A nanobody against a putative bacterial pterin-4-alpha-carbinolamine dehydratase

The starting design was a nanobody of 125 residues, modelled against a mostly helical face of a putative pterin-4-alpha-carbinolamine dehydratase from bacteria. All three of its complementarity-determining regions (CDRs) touched the target, whose sequence may represent a single domain of the protein.

Target sequence: MSQLLTDGEIDAALAELPHWHRAGRSLVRTIEAPTFPDAIALVDRVAVVAEEANHHPDIDIRWRKVTFALSTHSAGGITESDPALARRIDEEARHSGP

Starting nanobody sequence: QVQLVETGGGLVQTGGSLRLSCKASGRTSRIISVGWFRQAPGKERDFVAKIWWSFNITTYADSVKGRFTISRDNASNMVYLLMNNLKPEDTAVYYCAARALGGGGLSFDSDYNYWGQGTQVTVSS

Modelled complex:
Amino acid sequence: MSQLLTDGEIDAALAELPHWHRAGRSLVRTIEAPTFPDAIALVDRVAVVAEEANHHPDIDIRWRKVTFALSTHSAGGITESDPALARRIDEEARHSGP
Amino acid sequence: QVQLVETGGGLVQTGGSLRLSCKASGRTSRIISVGWFRQAPGKERDFVAKIWWSFNITTYADSVKGRFTISRDNASNMVYLLMNNLKPEDTAVYYCAARALGGGGLSFDSDYNYWGQGTQVTVSS
């Protein structure tokens, strides 16, 4: 079972992830795309990355706002895999649409 | 998918210093973190230090804090363990280990999926 990060480790990781914040047992980022199809395209790109990593975000889509929430459910909180996936999602968010 | 090879072990006197190196190869872009562990004969394997691959975050066992420093050079895929003020109780085989994303078929519940073969450190009185 993957080991939970300490509060200090979470704070240190968030210092290097300026678009993310902690919400309870998760790391969270909301991204607003220019259009709804752009929001869906972002989700599709993140899905490929998540599948390759065998680590998947919770995804909420409200029109053109996409919220990613990262947690390691088997561990009941935030593990090293969560900031690592956050970095990958940030890379996809910098990709211009389509 | 990730291979790890340790070097730099040897014999050193109490109070001396040694630097261990861990070369990572293969699919290194997927590495999350690299740790050093040690195992003395007849003892369980103990955590020594960990460094995150893409973040400036390190963790040390209490027994080595202030004496050991872990560092990395991602350009060369190297992780180092600088061991200062060595003591006889530091004598052990030292292992480099990695946790990687997307390891396909990797052990569930394991923090570290890939392990080196180990390098011996002997600290004489």

Residues are numbered sequentially along each chain, with no antibody numbering scheme. All structures and changes in binding described here are computational predictions, and none was measured experimentally.

CDR2 lay across two target helices, one running through E9 to E16 and the other through E80 to R88. Its W52 packed against target L5, E80 and P83, its F55 against A13, E16, L17, P83 and R87, and its I57 against A12 and A13. Around these hydrophobic side chains, binder S54 and N56 made backbone hydrogen bonds to target R87 and E16, binder T59 hydrogen-bonded to target E9, and binder K50 formed a salt bridge with target E80.

In CDR1, I32 rested on target E80 and A84, and S33 hydrogen-bonded to E80. In CDR3, R99 hydrogen-bonded to target S2 and S81, L101 lay against target A53 and A84, and G102 paired its backbone with that of A53. Each round below made one mutation in the nanobody and compared the result with the parent, meaning the best design up to that point.

The first round made G102L in CDR3, and predicted binding was reduced. The glycine's backbone hydrogen bond with target A53 disappeared, and the leucine only grazed target E52, A53 and N54. Binder R99 gained a salt bridge with target E80, but the design still fell behind. Glycine allows close approaches and backbone angles that other residues find difficult, so the leucine probably kept the loop from settling against the end of this helix. The starting design remained the parent.

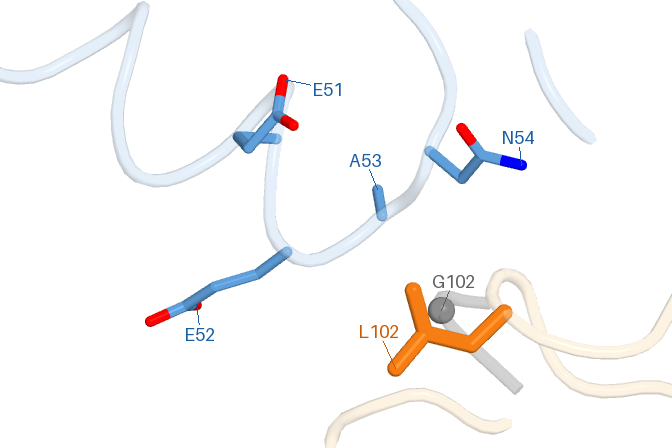
G102L beside target E51, E52, A53 and N54, with the old side chain in gray, the new one in orange and target residues in blue. Each close-up shows one of several predicted models, with close polar atoms joined by dashes; the text goes by what most predictions agree on, which may be fewer bonds.

Round two tried I57F in CDR2, which sharply reduced predicted binding. The isoleucine had rested on target A12 and A13, whereas the phenylalanine variant could not be placed on the target with confidence. Alanines on a helix offer a shallow, nonpolar surface. A compact aliphatic side chain plausibly matches it better than a residue of different shape, though without a reliable pose no particular clash can be blamed. The mutation was dropped.

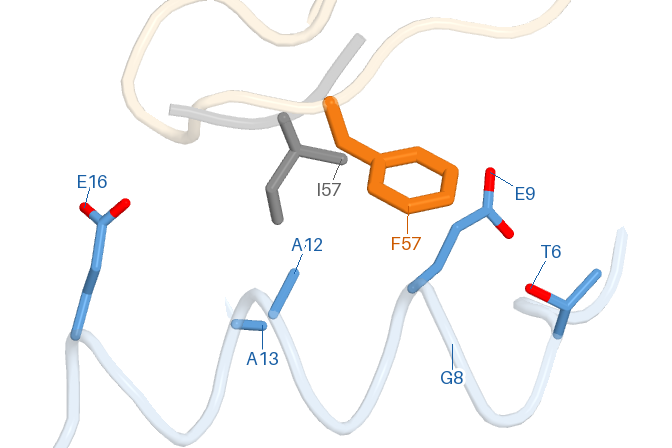
I57F with target E9, A12, A13 and E16.

With W52F, also in CDR2, round three brought a large reduction in predicted binding. The tryptophan had spanned target L5, E80 and P83, linking the segment near the N-terminus to the later helix. With phenylalanine, the model found no dependable binding arrangement. Both residues are aromatic, so the likely requirement is something particular to tryptophan, such as the breadth of its double ring. The parent kept W52.

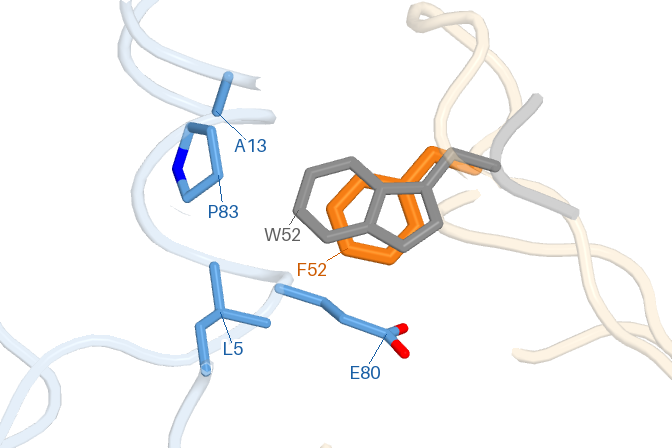
W52F among target L5, A13, E80 and P83.

Round four introduced T59S in CDR2 and left predicted binding essentially unchanged. The threonine had hydrogen-bonded to target E9, while the serine kept no lasting contact despite also having a hydroxyl. Elsewhere, binder R99 traded its hydrogen bonds to target S2 and S81 for a salt bridge with E80. Either the bond to E9 contributed little or the shift at R99 offset its loss. The mutation was not carried forward.

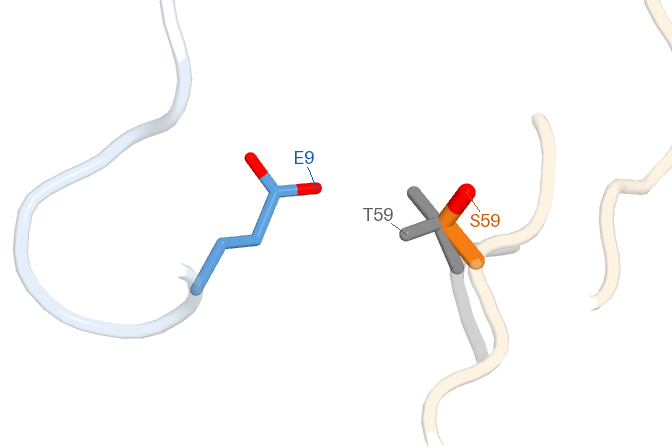
T59S next to target E9.

In round five, the CDR2 mutation F55Y greatly reduced predicted binding. The phenylalanine had nestled between the two helices, against target A13, E16, L17, P83 and R87, and the tyrosine variant had no trustworthy pose. Tyrosine differs only by a hydroxyl at the tip of the ring. That group needs both room and a hydrogen-bond partner when buried, and this pocket may offer neither. Phenylalanine stayed in place.

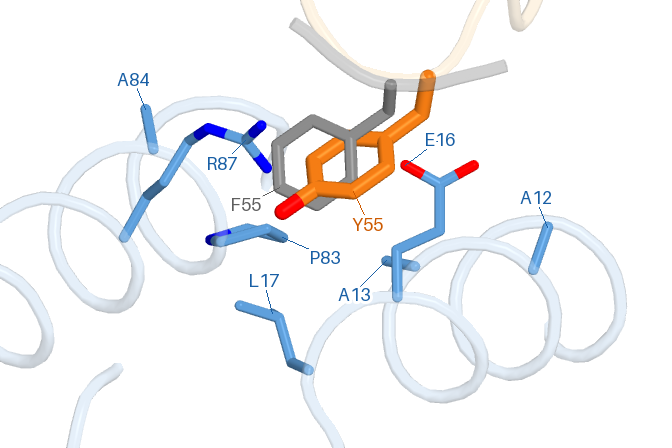
F55Y with target A13, E16, L17, P83 and R87.

Round six made L106S in CDR3, and predicted binding improved. Neither the leucine nor the serine touched the target consistently, and binder R99 lost its hydrogen bonds to target S2 and S81, so the contacts do not explain the gain. Replacing a hydrophobic side chain with a small polar one may have altered how the loop sat, but that is conjecture. The L106S design became the parent.

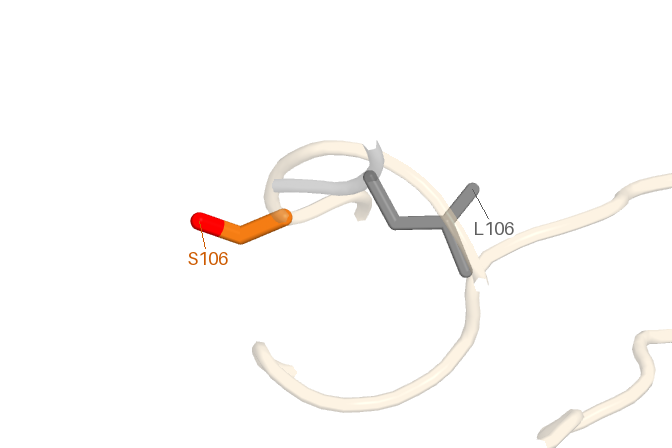
L106S, with the old binder laid onto the new pose and no target residue close enough to be drawn.

Round seven placed I57E in CDR2 of this parent. Predicted binding was strongly reduced. The isoleucine's packing on target A12 and A13 gave way to a complex that could not be modelled with confidence. Glutamate is a poor cover for alanine methyl groups, and its charge would lie near the acidic E9 and E16 of the same helix. Together with I57F, the result suggests that this site is selective for both shape and nonpolar character. Isoleucine was retained.

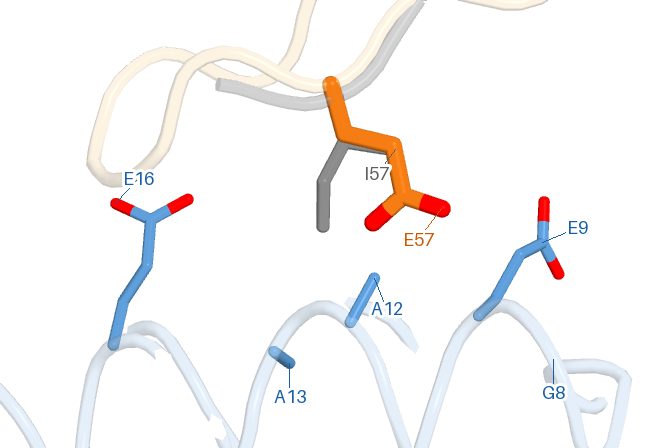
I57E, with the variant laid onto the earlier design's pose, near target E9, A12, A13 and E16.

The CDR3 mutation R99Y, in round eight, reduced predicted binding. In the current parent the arginine formed a salt bridge with target E80. The tyrosine instead hydrogen-bonded to target S81, and nearby binder L101 lost its packing on target A84. A neutral hydroxyl was apparently a poor substitute for a positive charge beside the glutamate, and the stiff ring may also have disturbed the loop. The parent was kept.

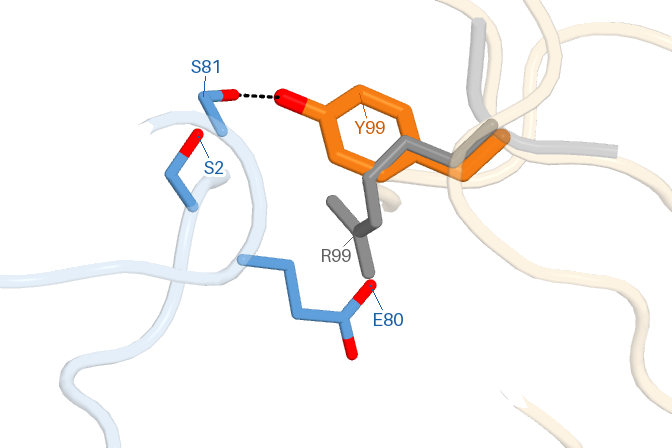
R99Y with target S2, E80 and S81.

Round nine tested R30F in CDR1, and the result was improved predicted binding. The arginine had been devoted to target E52, packing against it, forming a salt bridge and hydrogen-bonding to its backbone. The phenylalanine gave up those polar bonds and lay across target E52, A53 and R88. In addition, binder S29 gained a backbone hydrogen bond to R88, and binder S54 began to pack on target R87.

Exposed salt bridges compete with water and can be worth less than they appear. A ring resting on an alanine and the carbon stems of charged residues probably served better here, and may have helped the neighbouring parts of the binder settle. R30F joined L106S in the parent.

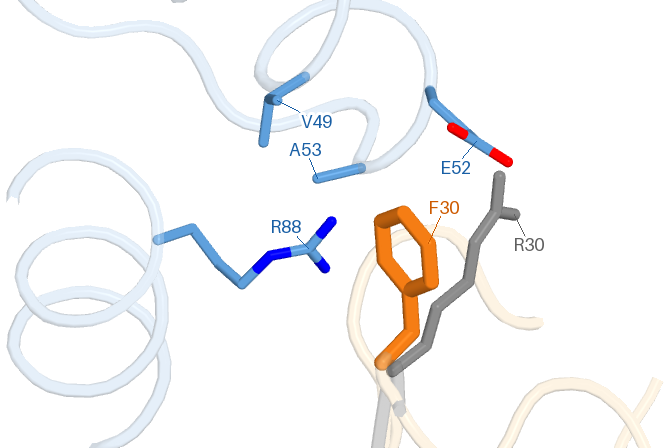
R30F against target V49, E52, A53 and R88.

After G104S in round ten, predicted binding was unchanged. This CDR3 position had no persistent contact with the target as either glycine or serine. Unlike G102, it was not paired with the target backbone, which may be why it could accept a small side chain. The parent stayed as it was.

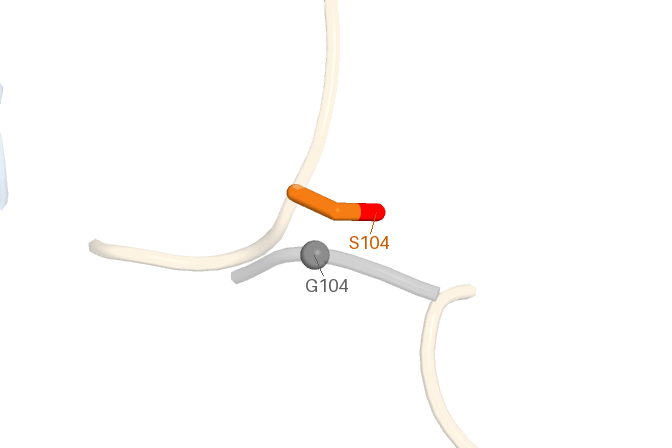
G104S, with no target residue near enough to be shown.

Round eleven made S54D in CDR2, which improved predicted binding. The aspartate preserved the serine's backbone hydrogen bond and packing with target R87, and added a salt bridge with target R88. Binder F30 no longer packed on R88, but the exchange was favorable overall. These adjacent arginines form a positive patch on the helix, and a short acidic side chain seems able to use it without disrupting the existing backbone contact. The parent now carried R30F, S54D and L106S.

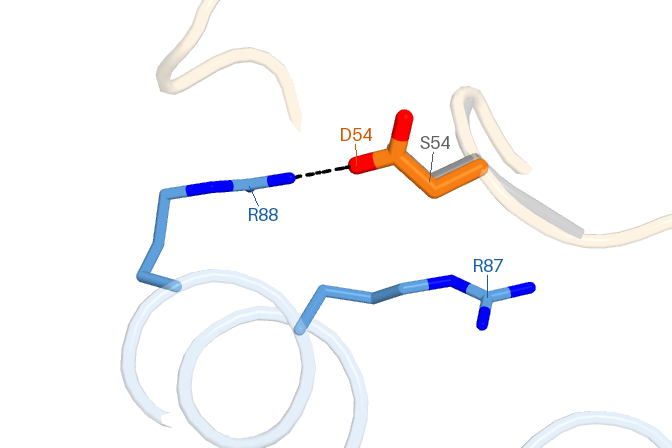
S54D beside target R87 and R88.

Round twelve, D109G in CDR3, left predicted binding about the same. The aspartate had only brushed target M1 and S2, and the glycine made no regular contact. Chain ends are often mobile, so so light a touch on the N-terminus probably offered little to lose. The mutation was not kept.

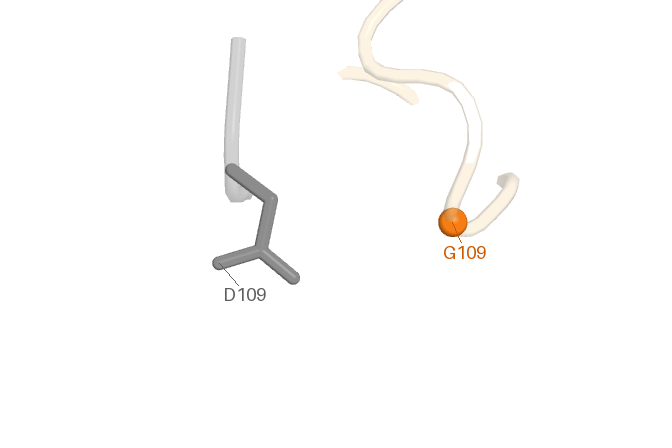
D109G, with the old binder laid onto the new pose and no target residue within drawing range.

In round thirteen, G104S was tried on the parent that now contained D54, and predicted binding was again unchanged. Both glycine and serine stayed clear of any stable target contact. Binder R99 picked up a hydrogen bond to target S2 with no evident benefit, which suggests that this bond matters little. Glycine remained at position 104.

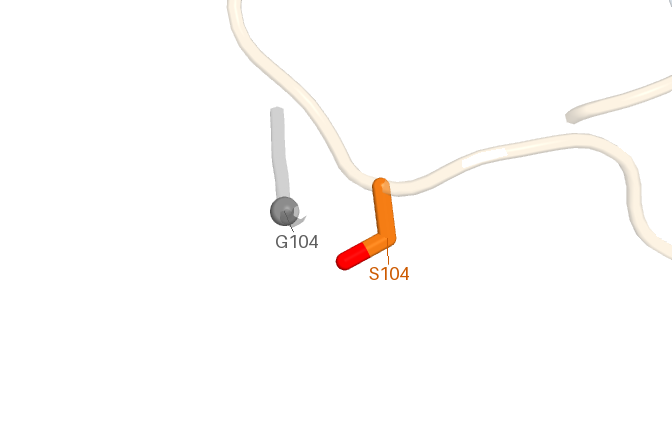
G104S in the parent carrying S54D, with no target residue close enough to appear.

Predicted binding held steady with S110H, the CDR3 mutation of round fourteen. The serine had made glancing contact with target M1 and S2, and the histidine just reached M1. The larger side chain evidently found no useful surface at this edge of the interface, and it was not adopted.

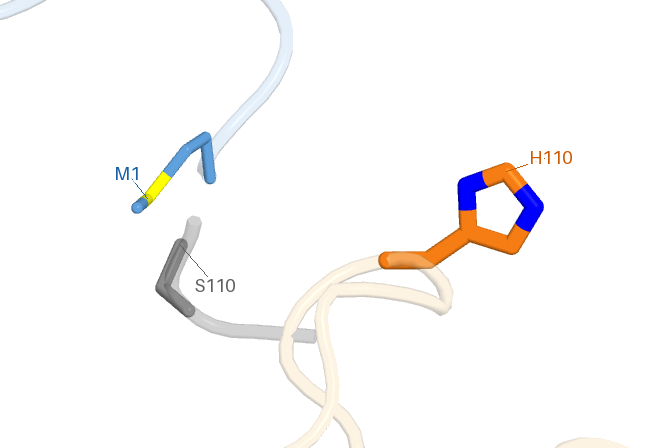
S110H near target M1, with the old binder laid onto the new pose.

Round fifteen made S33T in CDR1, with no appreciable change in predicted binding. The serine's hydrogen bond to target E80 was replaced by only a faint contact from the threonine. Binder K50 and R99 also engaged E80 in the parent, so this bond may have been dispensable. The parent kept its serine.

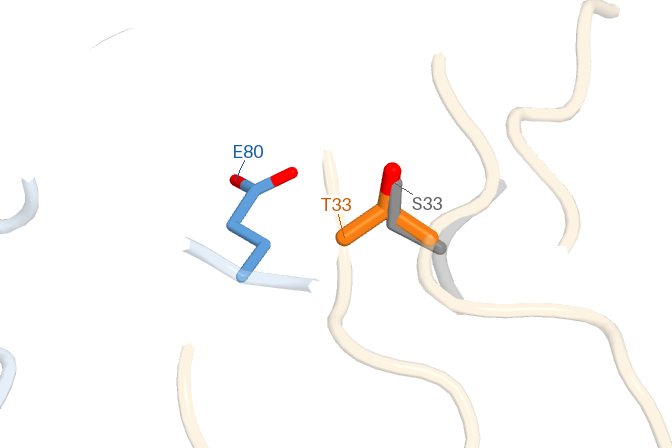
S33T next to target E80.

Round sixteen tried D109H in CDR3, and predicted binding was once more unchanged. The aspartate's slight contact with target M1 and S2 was lost, and the histidine established nothing lasting in its place. Since glycine had given the same outcome, neither charge nor size appeared important at this position. The mutation was left out.

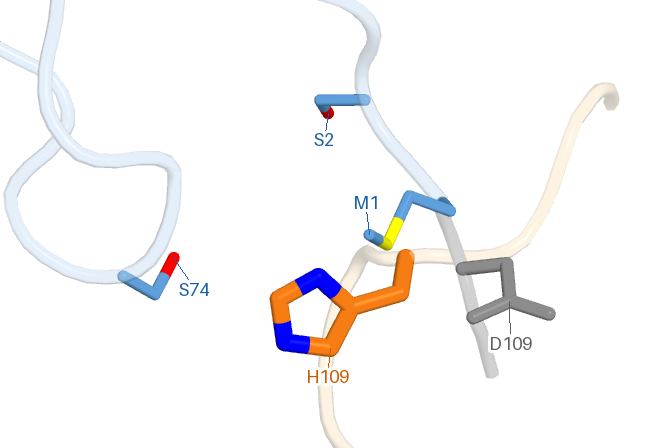
D109H with target M1, S2 and S74.

The best design overall was the parent from round eleven, carrying R30F, S54D and L106S. Its predicted binding was greatly improved over the start, although the modelled interface was only moderately confident.

Final nanobody sequence: QVQLVETGGGLVQTGGSLRLSCKASGRTSFIISVGWFRQAPGKERDFVAKIWWDFNITTYADSVKGRFTISRDNASNMVYLLMNNLKPEDTAVYYCAARALGGGGSSFDSDYNYWGQGTQVTVSS

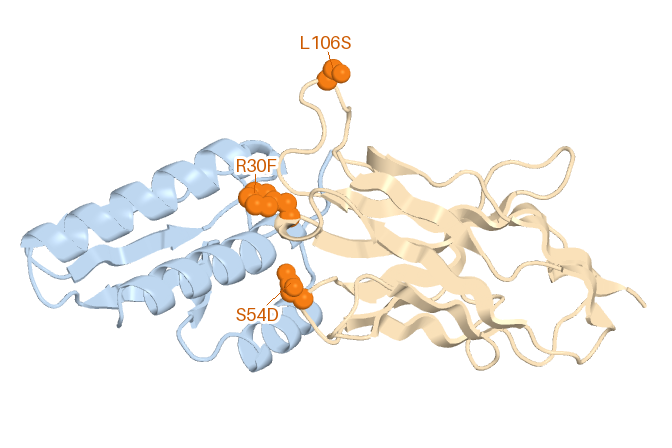
The whole final complex, with the target in pale blue, the binder in pale orange and the side chains that differ from the start as orange spheres.

For this target, the predictions favor a closely fitted hydrophobic core in CDR2: tryptophan at binder position 52 over target L5, A13, E80 and P83, phenylalanine at 55 between the helices, and isoleucine at 57 on target A12 and A13. Every substitution tried there was very costly, so even a smaller ring at 52, an added hydroxyl at 55, or an aromatic or acidic residue at 57 is best avoided.

Around that core, the models favor arginine at binder position 99, which joins K50 in pairing with target E80, and aspartate at 54 facing target R87 and R88. They prefer phenylalanine to arginine at 30, over target E52 and A53, and glycine to a bulky leucine at 102, where the backbone meets A53. Serine is preferred to leucine at 106, for reasons the contacts do not reveal. Binder positions 33, 59, 104, 109 and 110 tolerated the changes tried but gained nothing, leaving the hydrophobic core, the nearby charge pairs and the close backbone contacts as the features the predictions most favor preserving.